Designing a minibinder against a Sycon ciliatum acetyltransferase-like protein

The target is thialysine N-epsilon-acetyltransferase-like isoform X1 from the sponge Sycon ciliatum, and the sequence used here may be one domain of it.

Target sequence: MSVKDLKETMAEPVRLREATAEDMPAVSGLLKAFLPFVEEPGLHEMVTTEDLIRDGFGDRRYFTILLLELVKDGEAALAIGYTMYFYKYSYGGRSLYMEAIFVLPEHHRKGYGKVIMRHLAKLALENHCRSLTWQGVLDRPSANFYRSLGAKDRSDVSDFQLDVEGMMGLIEGAT

The binder is a helical miniprotein of 77 residues.

Starting binder sequence: SRRARRRVRRILRRYPYGIAFRLEQAGGNRALARRAMRSLLDYIKEEFPDLSEEEARRLADVLDSVTDAESFFELLR

Predicted structure:
Amino acid sequence: MSVKDLKETMAEPVRLREATAEDMPAVSGLLKAFLPFVEEPGLHEMVTTEDLIRDGFGDRRYFTILLLELVKDGEAALAIGYTMYFYKYSYGGRSLYMEAIFVLPEHHRKGYGKVIMRHLAKLALENHCRSLTWQGVLDRPSANFYRSLGAKDRSDVSDFQLDVEGMMGLIEGAT
Amino acid sequence: SRRARRRVRRILRRYPYGIAFRLEQAGGNRALARRAMRSLLDYIKEEFPDLSEEEARRLADVLDSVTDAESFFELLR
Repeated sequence: MSVKDLKETMAEPVRLREATAEDMPAVSGLLKAFLPFVEEPGLHEMVTTEDLIRDGFGDRRYFTILLLELVKDGEAALAIGYTMYFYKYSYGGRSLYMEAIFVLPEHHRKGYGKVIMRHLAKLALENHCRSLTWQGVLDRPSANFYRSLGAKDRSDVSDFQLDVEGMMGLIEGAT
Repeated sequence: SRRARRRVRRILRRYPYGIAFRLEQAGGNRALARRAMRSLLDYIKEEFPDLSEEEARRLADVLDSVTDAESFFELLR
């Protein structure tokens, strides 16, 4: 029995667990850890723990978060990433929309992105969705990952947005 | 050296909330914190392959010594 054999047996299993209201402080921490990777780290637009509790666990559920956790016997699980999703509806029916996927950088290239995407695909099919959809930046390495899963980009359409100021201006501009 | 300390601080400032999150999640459990930080240290060494032996050692020492988010942010000042 060599030291090499012992090293090969130290791989840690992972799981996806649906976050509860009690997890929202930890989720807030993961969202902040994600900020350096979002080119536009806007503190004024960062959801708070209170926002997450209200909007994820109130009368109406606007999102669901799954935590990616490392599990080791006899120790507390370590959250190392998350995905956030919600359902959207169109004339074609229900789709599962992935708003975010994030794995802490030291855990990249271990297949965890694929674990998350497989789980979301299973969930979408179980919930009678016609698709699993998300936005991505086509010239980034993540786009190659998505294509490797069989995803097709839909670059022939664009999203439009009015922010709060724009919406208020539109409403008040009728005066 | 002063140069190594400055570079290590600059590197750590790239992960301020990520490191704080790992410390907060560990909740004072030193073994759990070290487990989380070991993977981060390996990642940083790959991202900065030109680290000197002194810089790598100092980085490892800092990540091993911090026990809570408050002391970590104080160190970054």

The site on the target takes in the helical residues Ala26, Gly29, Leu30, Lys32, Ala33, Pro36 and Phe37, the strand residues Leu78 and Ala79, and the loop residues Lys72, Glu75, Leu104, Pro105 and Glu106. All structures and outcomes described here are computed predictions, unverified by measurement.

Each step makes one edit to the parent sequence, meaning the best binder so far, and is judged against it. At the outset this is the starting design, which cannot be placed on the target with confidence.

Step 1. What happens when the binder's second helix takes the edit Tyr43 to Arg?

Result: The edit is predicted to diminish binding and is dropped. It trades an aromatic ring for a flexible, positively charged chain. Neither version settles into a reliable position on the target, so the loss cannot be traced to a contact.

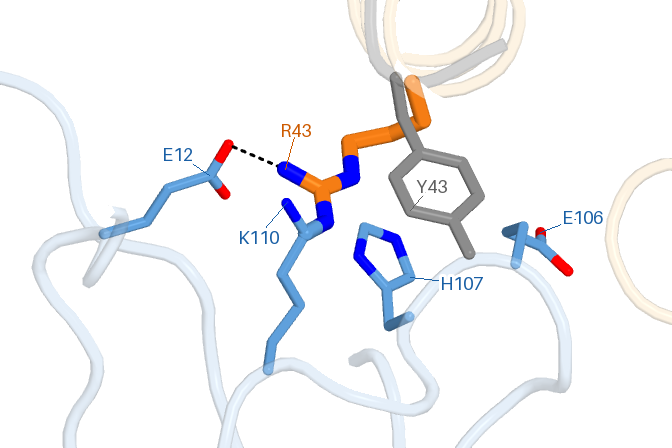
Tyr43 to Arg near the target's Glu12, Glu106, His107 and Lys110, with the old binder laid onto the new pose, the old side chain gray, the new one orange and target residues blue. Dashes in these pictures mark polar contacts in a single prediction; a bond that most other predictions lack is treated as absent in the text.

Step 2. How does the binder fare with Gln25 to His, in its first helix?

Result: This is predicted to be damaging, and Gln25 stays. Both side chains can form hydrogen bonds, but histidine holds its polar atoms in a rigid ring. The binder's placement is uncertain before and after, leaving the cause open.

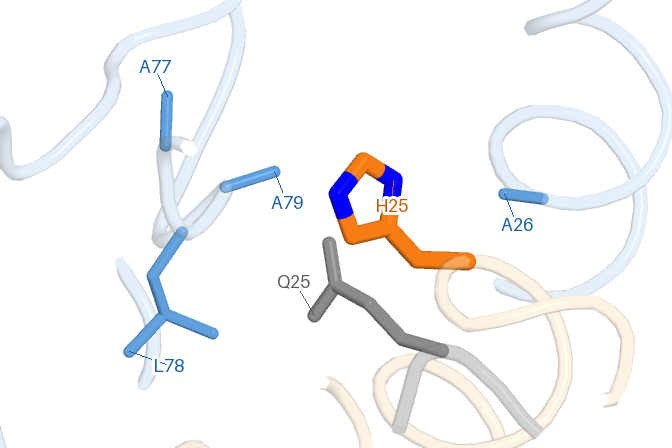
Gln25 to His, with the target's Ala26, Ala77, Leu78 and Ala79.

Step 3. What is the effect of Phe21 to Leu, also in the binder's first helix?

Result: Leucine is predicted to diminish binding, so the parent sequence keeps Phe21. The position remains hydrophobic but loses its broad, flat ring. That surface may matter, although neither design offers a dependable interface in which to check.

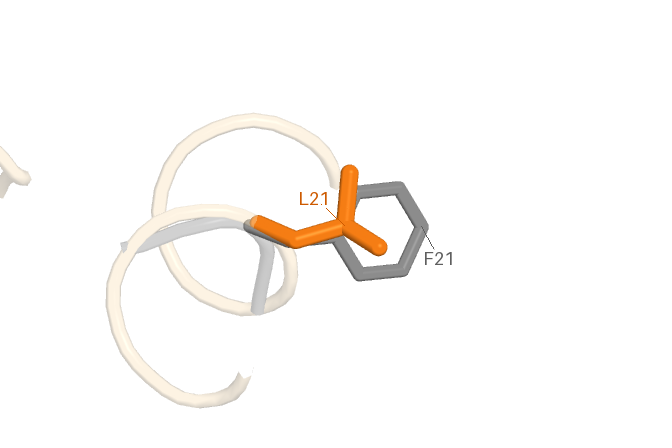
Phe21 to Leu, with the old binder laid onto the new pose and no target residue close enough to draw.

Step 4. What follows from Ala36 to Asn, in the binder's second helix?

Result: The change is predicted to be damaging and is set aside. There are no trustworthy contacts to compare. Asparagine is more polar than alanine and less suited to a helix, so the cost could lie in the binder's own fold.

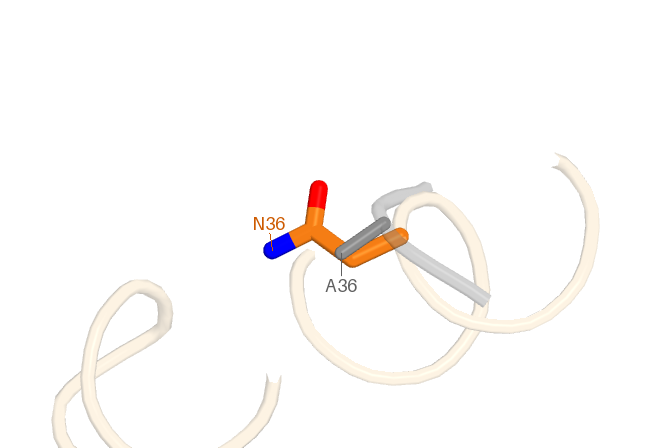
Ala36 to Asn, with the old binder laid onto the new pose and no target residue within drawing range.

Step 5. How does Leu32 to Phe, in the same helix of the binder, turn out?

Result: Phenylalanine here is predicted to diminish binding, and Leu32 is retained. The bulkier ring leaves the binder still without a well-defined position, and no contact accounts for the decline.

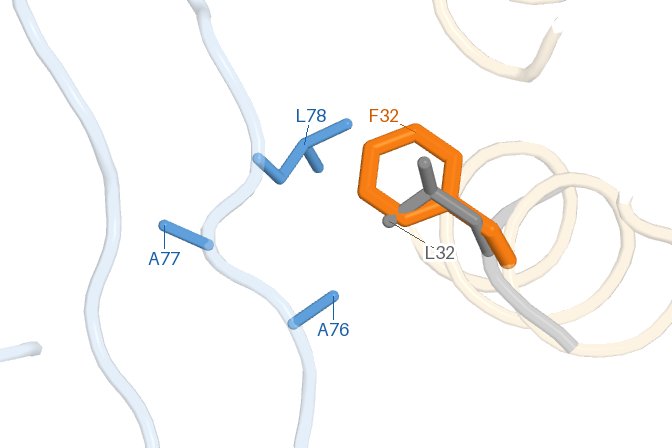
Leu32 to Phe, with the target's Ala76, Ala77 and Leu78.

Step 6. What does Tyr17 to Leu do in the binder's first helix?

Result: It is predicted to be damaging and is not kept. The edit removes both an aromatic ring and a hydroxyl group. With the docking unresolved in both designs, it is unclear which is missed.

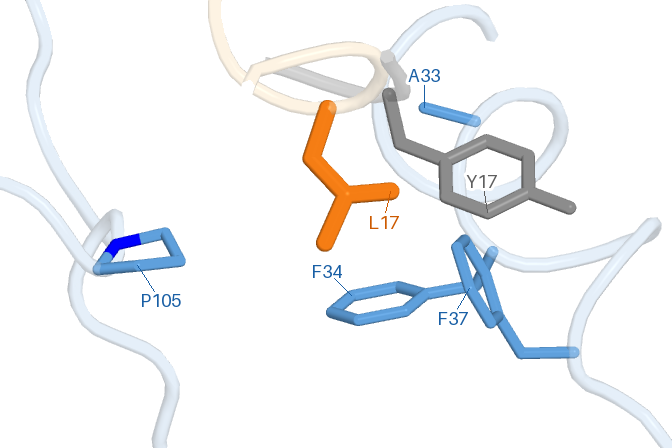
Tyr17 to Leu, with the old binder laid onto the new pose and the target's Ala33, Phe34, Phe37 and Pro105.

Step 7. What comes of Leu40 to Met, in the binder's second helix?

Result: Methionine is predicted to diminish binding, so the parent sequence stands. It is about as large as leucine, but unbranched and more flexible. Again, neither complex is certain enough to supply an explanation.

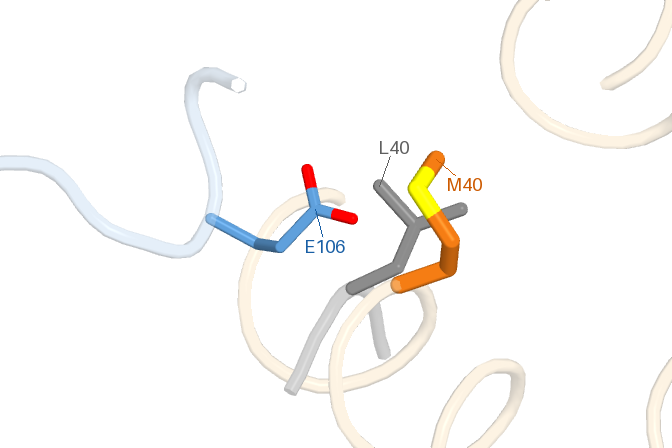
Leu40 to Met, with the target's Glu106.

Step 8. How does the binder respond to Arg22 to Ala, in its first helix?

Result: The edit is predicted to be damaging, and Arg22 remains. Alanine suits a helix but has neither the reach nor the charge of arginine. Either could contribute, though no particular interaction can be assigned while the binder's position is in doubt.

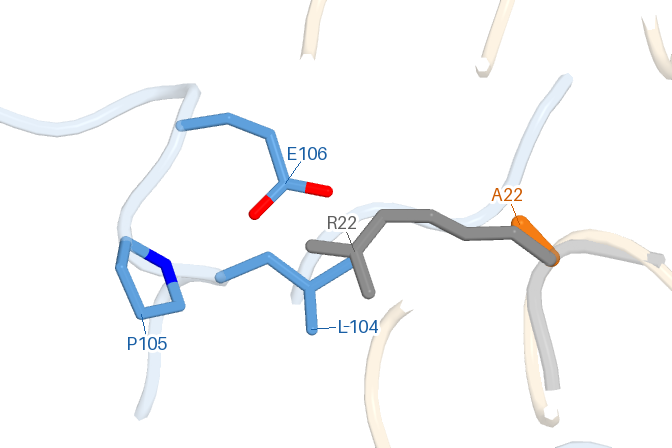
Arg22 to Ala, with the target's Leu104, Pro105 and Glu106.

Step 9. What happens with Arg35 to Lys, in the binder's second helix?

Result: Lysine is predicted to be tolerated, with binding about unchanged, and the parent sequence keeps Arg35. The variant can be placed on the target, where the binder's Lys35 lies close to the target's Lys72. Like charges repel, and swapping one positive residue for another is unlikely to relieve that, which may be why nothing is gained.

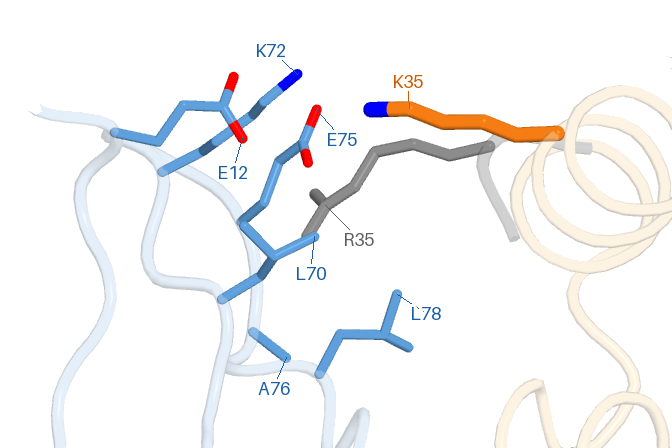
Arg35 to Lys, with target residues including Leu70, Lys72, Glu75 and Leu78.

Step 10. What is the effect of Tyr43 to Trp, in the binder's second helix?

Result: Tryptophan is predicted to boost binding, and this variant becomes the parent sequence. Where the tyrosine design had no reliable placement, Trp43 now rests against the target's Phe37, Pro105 and Glu106. Its large double ring can cover an aromatic side chain, a proline ring and the nonpolar stem of a glutamate. That breadth, which tyrosine and arginine both lack, probably helps seat the binder.

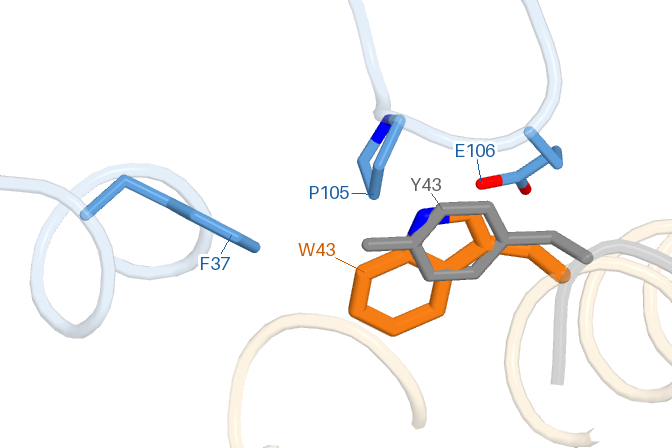
Tyr43 to Trp, with the target's Phe37, Pro105 and Glu106.

Step 11. How does Leu59 to Ile, in the binder's third helix, turn out?

Result: This swap is predicted to diminish binding and is discarded. Neither residue makes lasting contact with the target, yet the binder's Trp43 loses its contact with the target's Phe37. Isoleucine branches closer to the backbone than leucine, so it may alter how the helices fit together and shift the tryptophan from a distance.

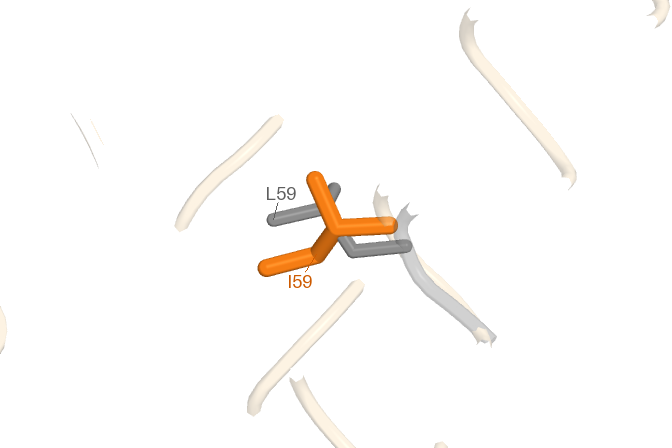
Leu59 to Ile, with no target residue near enough to be shown.

Step 12. What does Trp43 to Phe do in the binder's second helix?

Result: It is predicted to be damaging, and Trp43 stays. Tryptophan lies against the target's Phe37, Pro105 and Glu106, whereas with phenylalanine the binder's placement becomes uncertain again. Since tyrosine also falls short, aromatic character alone seems insufficient, and the patch appears to call for the larger ring system.

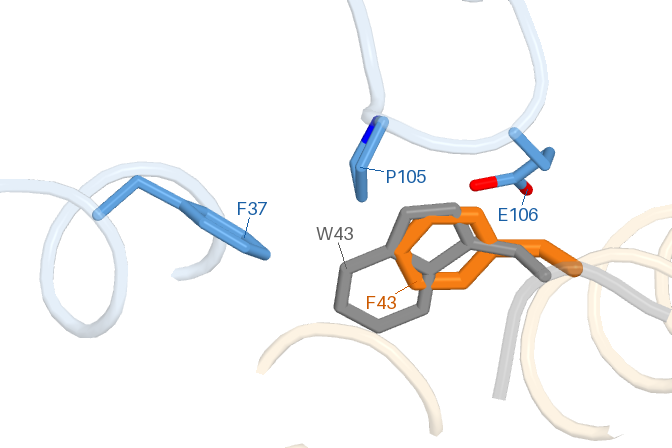
Trp43 to Phe, with the target's Phe37, Pro105 and Glu106.

Step 13. What follows from Phe21 to Val, in the binder's first helix?

Result: Valine is predicted to diminish binding sharply and is rejected. In the parent sequence, Phe21 nestles against the target's Ala26, Gly29, Leu30 and Leu104. With valine, the binder no longer docks convincingly. The small alanine and glycine leave room for a ring to lie close to the target helix, with the leucines offering hydrophobic surface. Valine probably cannot fill this space, and the same may hold for leucine in step 3.

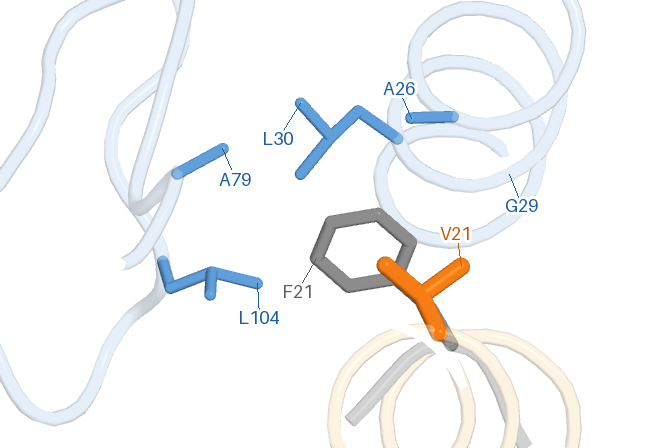
Phe21 to Val, with the target's Ala26, Gly29, Leu30, Ala79 and Leu104.

Step 14. How does the binder fare with Arg22 to Tyr, in its first helix?

Result: The edit is predicted to be severely damaging, so Arg22 is kept. Arginine lies along the target's Leu104 and forms a salt bridge with its Glu106, using a nonpolar stem for one and a charged tip for the other. Tyrosine has nonpolar surface but no positive charge, which may be why the variant has no settled position.

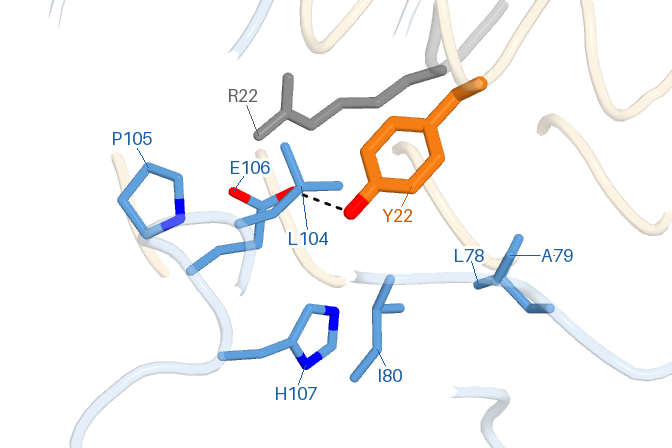
Arg22 to Tyr, with target residues including Leu78, Ala79, Leu104, Pro105 and Glu106.

Step 15. What comes of Gln25 to Gly, in the binder's first helix?

Result: Glycine is predicted to diminish binding greatly, and the parent sequence is unchanged. Gln25 sits against the target's Leu78 and Ala79 and hydrogen bonds to the backbone of Ala79. Glycine has no side chain to do either and may also loosen the helix, and the docking becomes unreliable. The earlier loss with histidine suggests that glutamine's particular reach and geometry suit this strand.

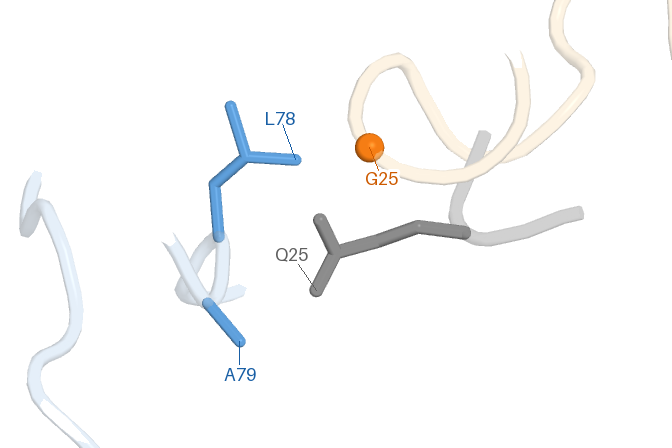
Gln25 to Gly, with the variant laid onto the earlier design's pose beside the target's Leu78 and Ala79.

Step 16. What happens with Arg22 to Ile, in the binder's first helix?

Result: This is predicted to be highly damaging and is not adopted. Arginine's contact with the target's Leu104 and salt bridge to its Glu106 give way to an ill-defined complex. Isoleucine could suit a leucine neighbor but cannot pair with a glutamate. Alanine, tyrosine and isoleucine differ widely in shape and all lack charge, pointing to the salt bridge as a likely reason arginine is favored.

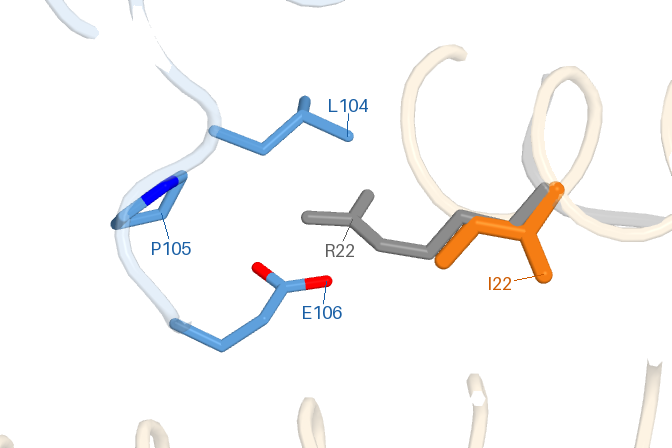
Arg22 to Ile, with the variant laid onto the earlier design's pose beside the target's Leu104, Pro105 and Glu106.

Step 17. How does the binder respond to Leu40 to Phe, in its second helix?

Result: The edit is predicted to be advantageous and joins Trp43 in the parent sequence. Both leucine and phenylalanine only graze the target's Glu106, so direct contacts do not explain the gain. Position 40 is about one helical turn from Trp43, and a rigid ring may support that region in a way that leucine and the flexible methionine do not. Methionine, however, was tried before Trp43 was present.

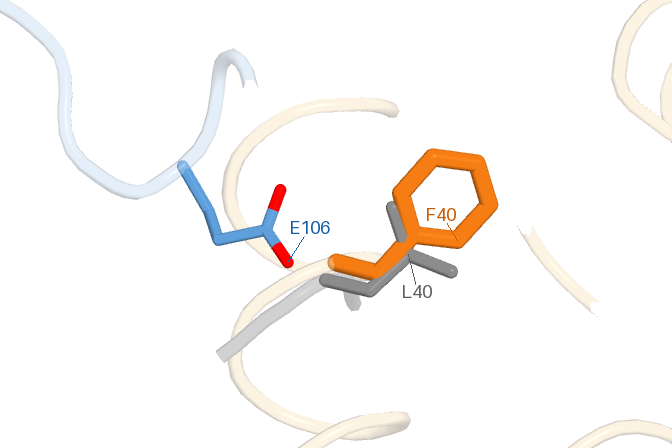
Leu40 to Phe, with the target's Glu106.

Step 18. What is the effect of Pro16 to Arg, in the binder's first helix?

Result: Arginine is predicted to boost binding greatly, and the edit is carried forward. Neither residue at position 16 stays in touch with the target, but the binder's nearby Arg14 gains a contact with the target's Pro36. Proline restricts the backbone and cannot donate a helical hydrogen bond, so replacing it may let this stretch settle against the target. Only arginine was tried, so its own contribution cannot be separated from the removal of proline.

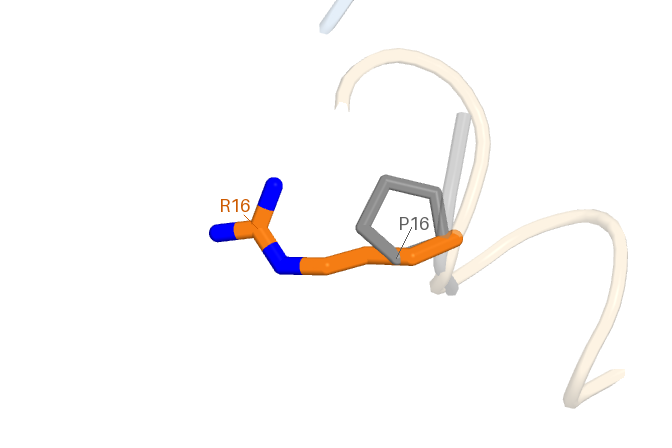
Pro16 to Arg, with no target residue close enough to draw.

The best design overall combines Tyr43 to Trp, Leu40 to Phe and Pro16 to Arg. It is predicted to bind far better than the starting design, and its interface is modelled with confidence.

Final binder sequence: SRRARRRVRRILRRYRYGIAFRLEQAGGNRALARRAMRSFLDWIKEEFPDLSEEEARRLADVLDSVTDAESFFELLR

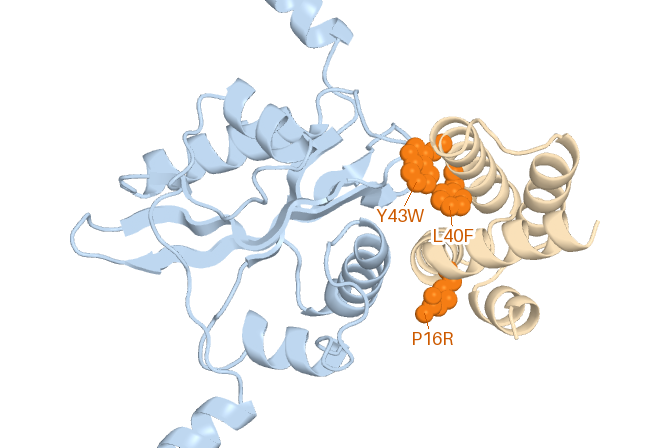
The whole final complex, with the target pale blue, the binder pale orange and side chains that differ from the start shown as orange spheres.

The predictions favor a binder that meets this target with its first two helices. In the first, they favor a phenylalanine ring at position 21 against the target's Ala26, Gly29, Leu30 and Leu104, a long positive side chain at 22 to cross Leu104 and pair with Glu106, and glutamine at 25 to reach the backbone of Ala79. Earlier in that helix, Arg14 touches the target's Pro36 and hydrogen bonds to its backbone, Tyr15 lies against Pro36 and Phe37, and Tyr17, preferred over leucine, meets Lys32. In the second helix, they favor tryptophan at 43 over the target's Phe37, Pro105 and Glu106, with the binder's Ser39 also touching Glu106. The binder's Arg35 remains near the like-charged Lys72 of the target, and whether a neutral or acidic residue would do better is untested.

Positions with little or no target contact count too: the predictions favor arginine over proline at 16, phenylalanine at 40 and leucine over isoleucine at 59. They disfavor smaller side chains at 21 and 43, uncharged ones at 22, and glycine or histidine in place of Gln25.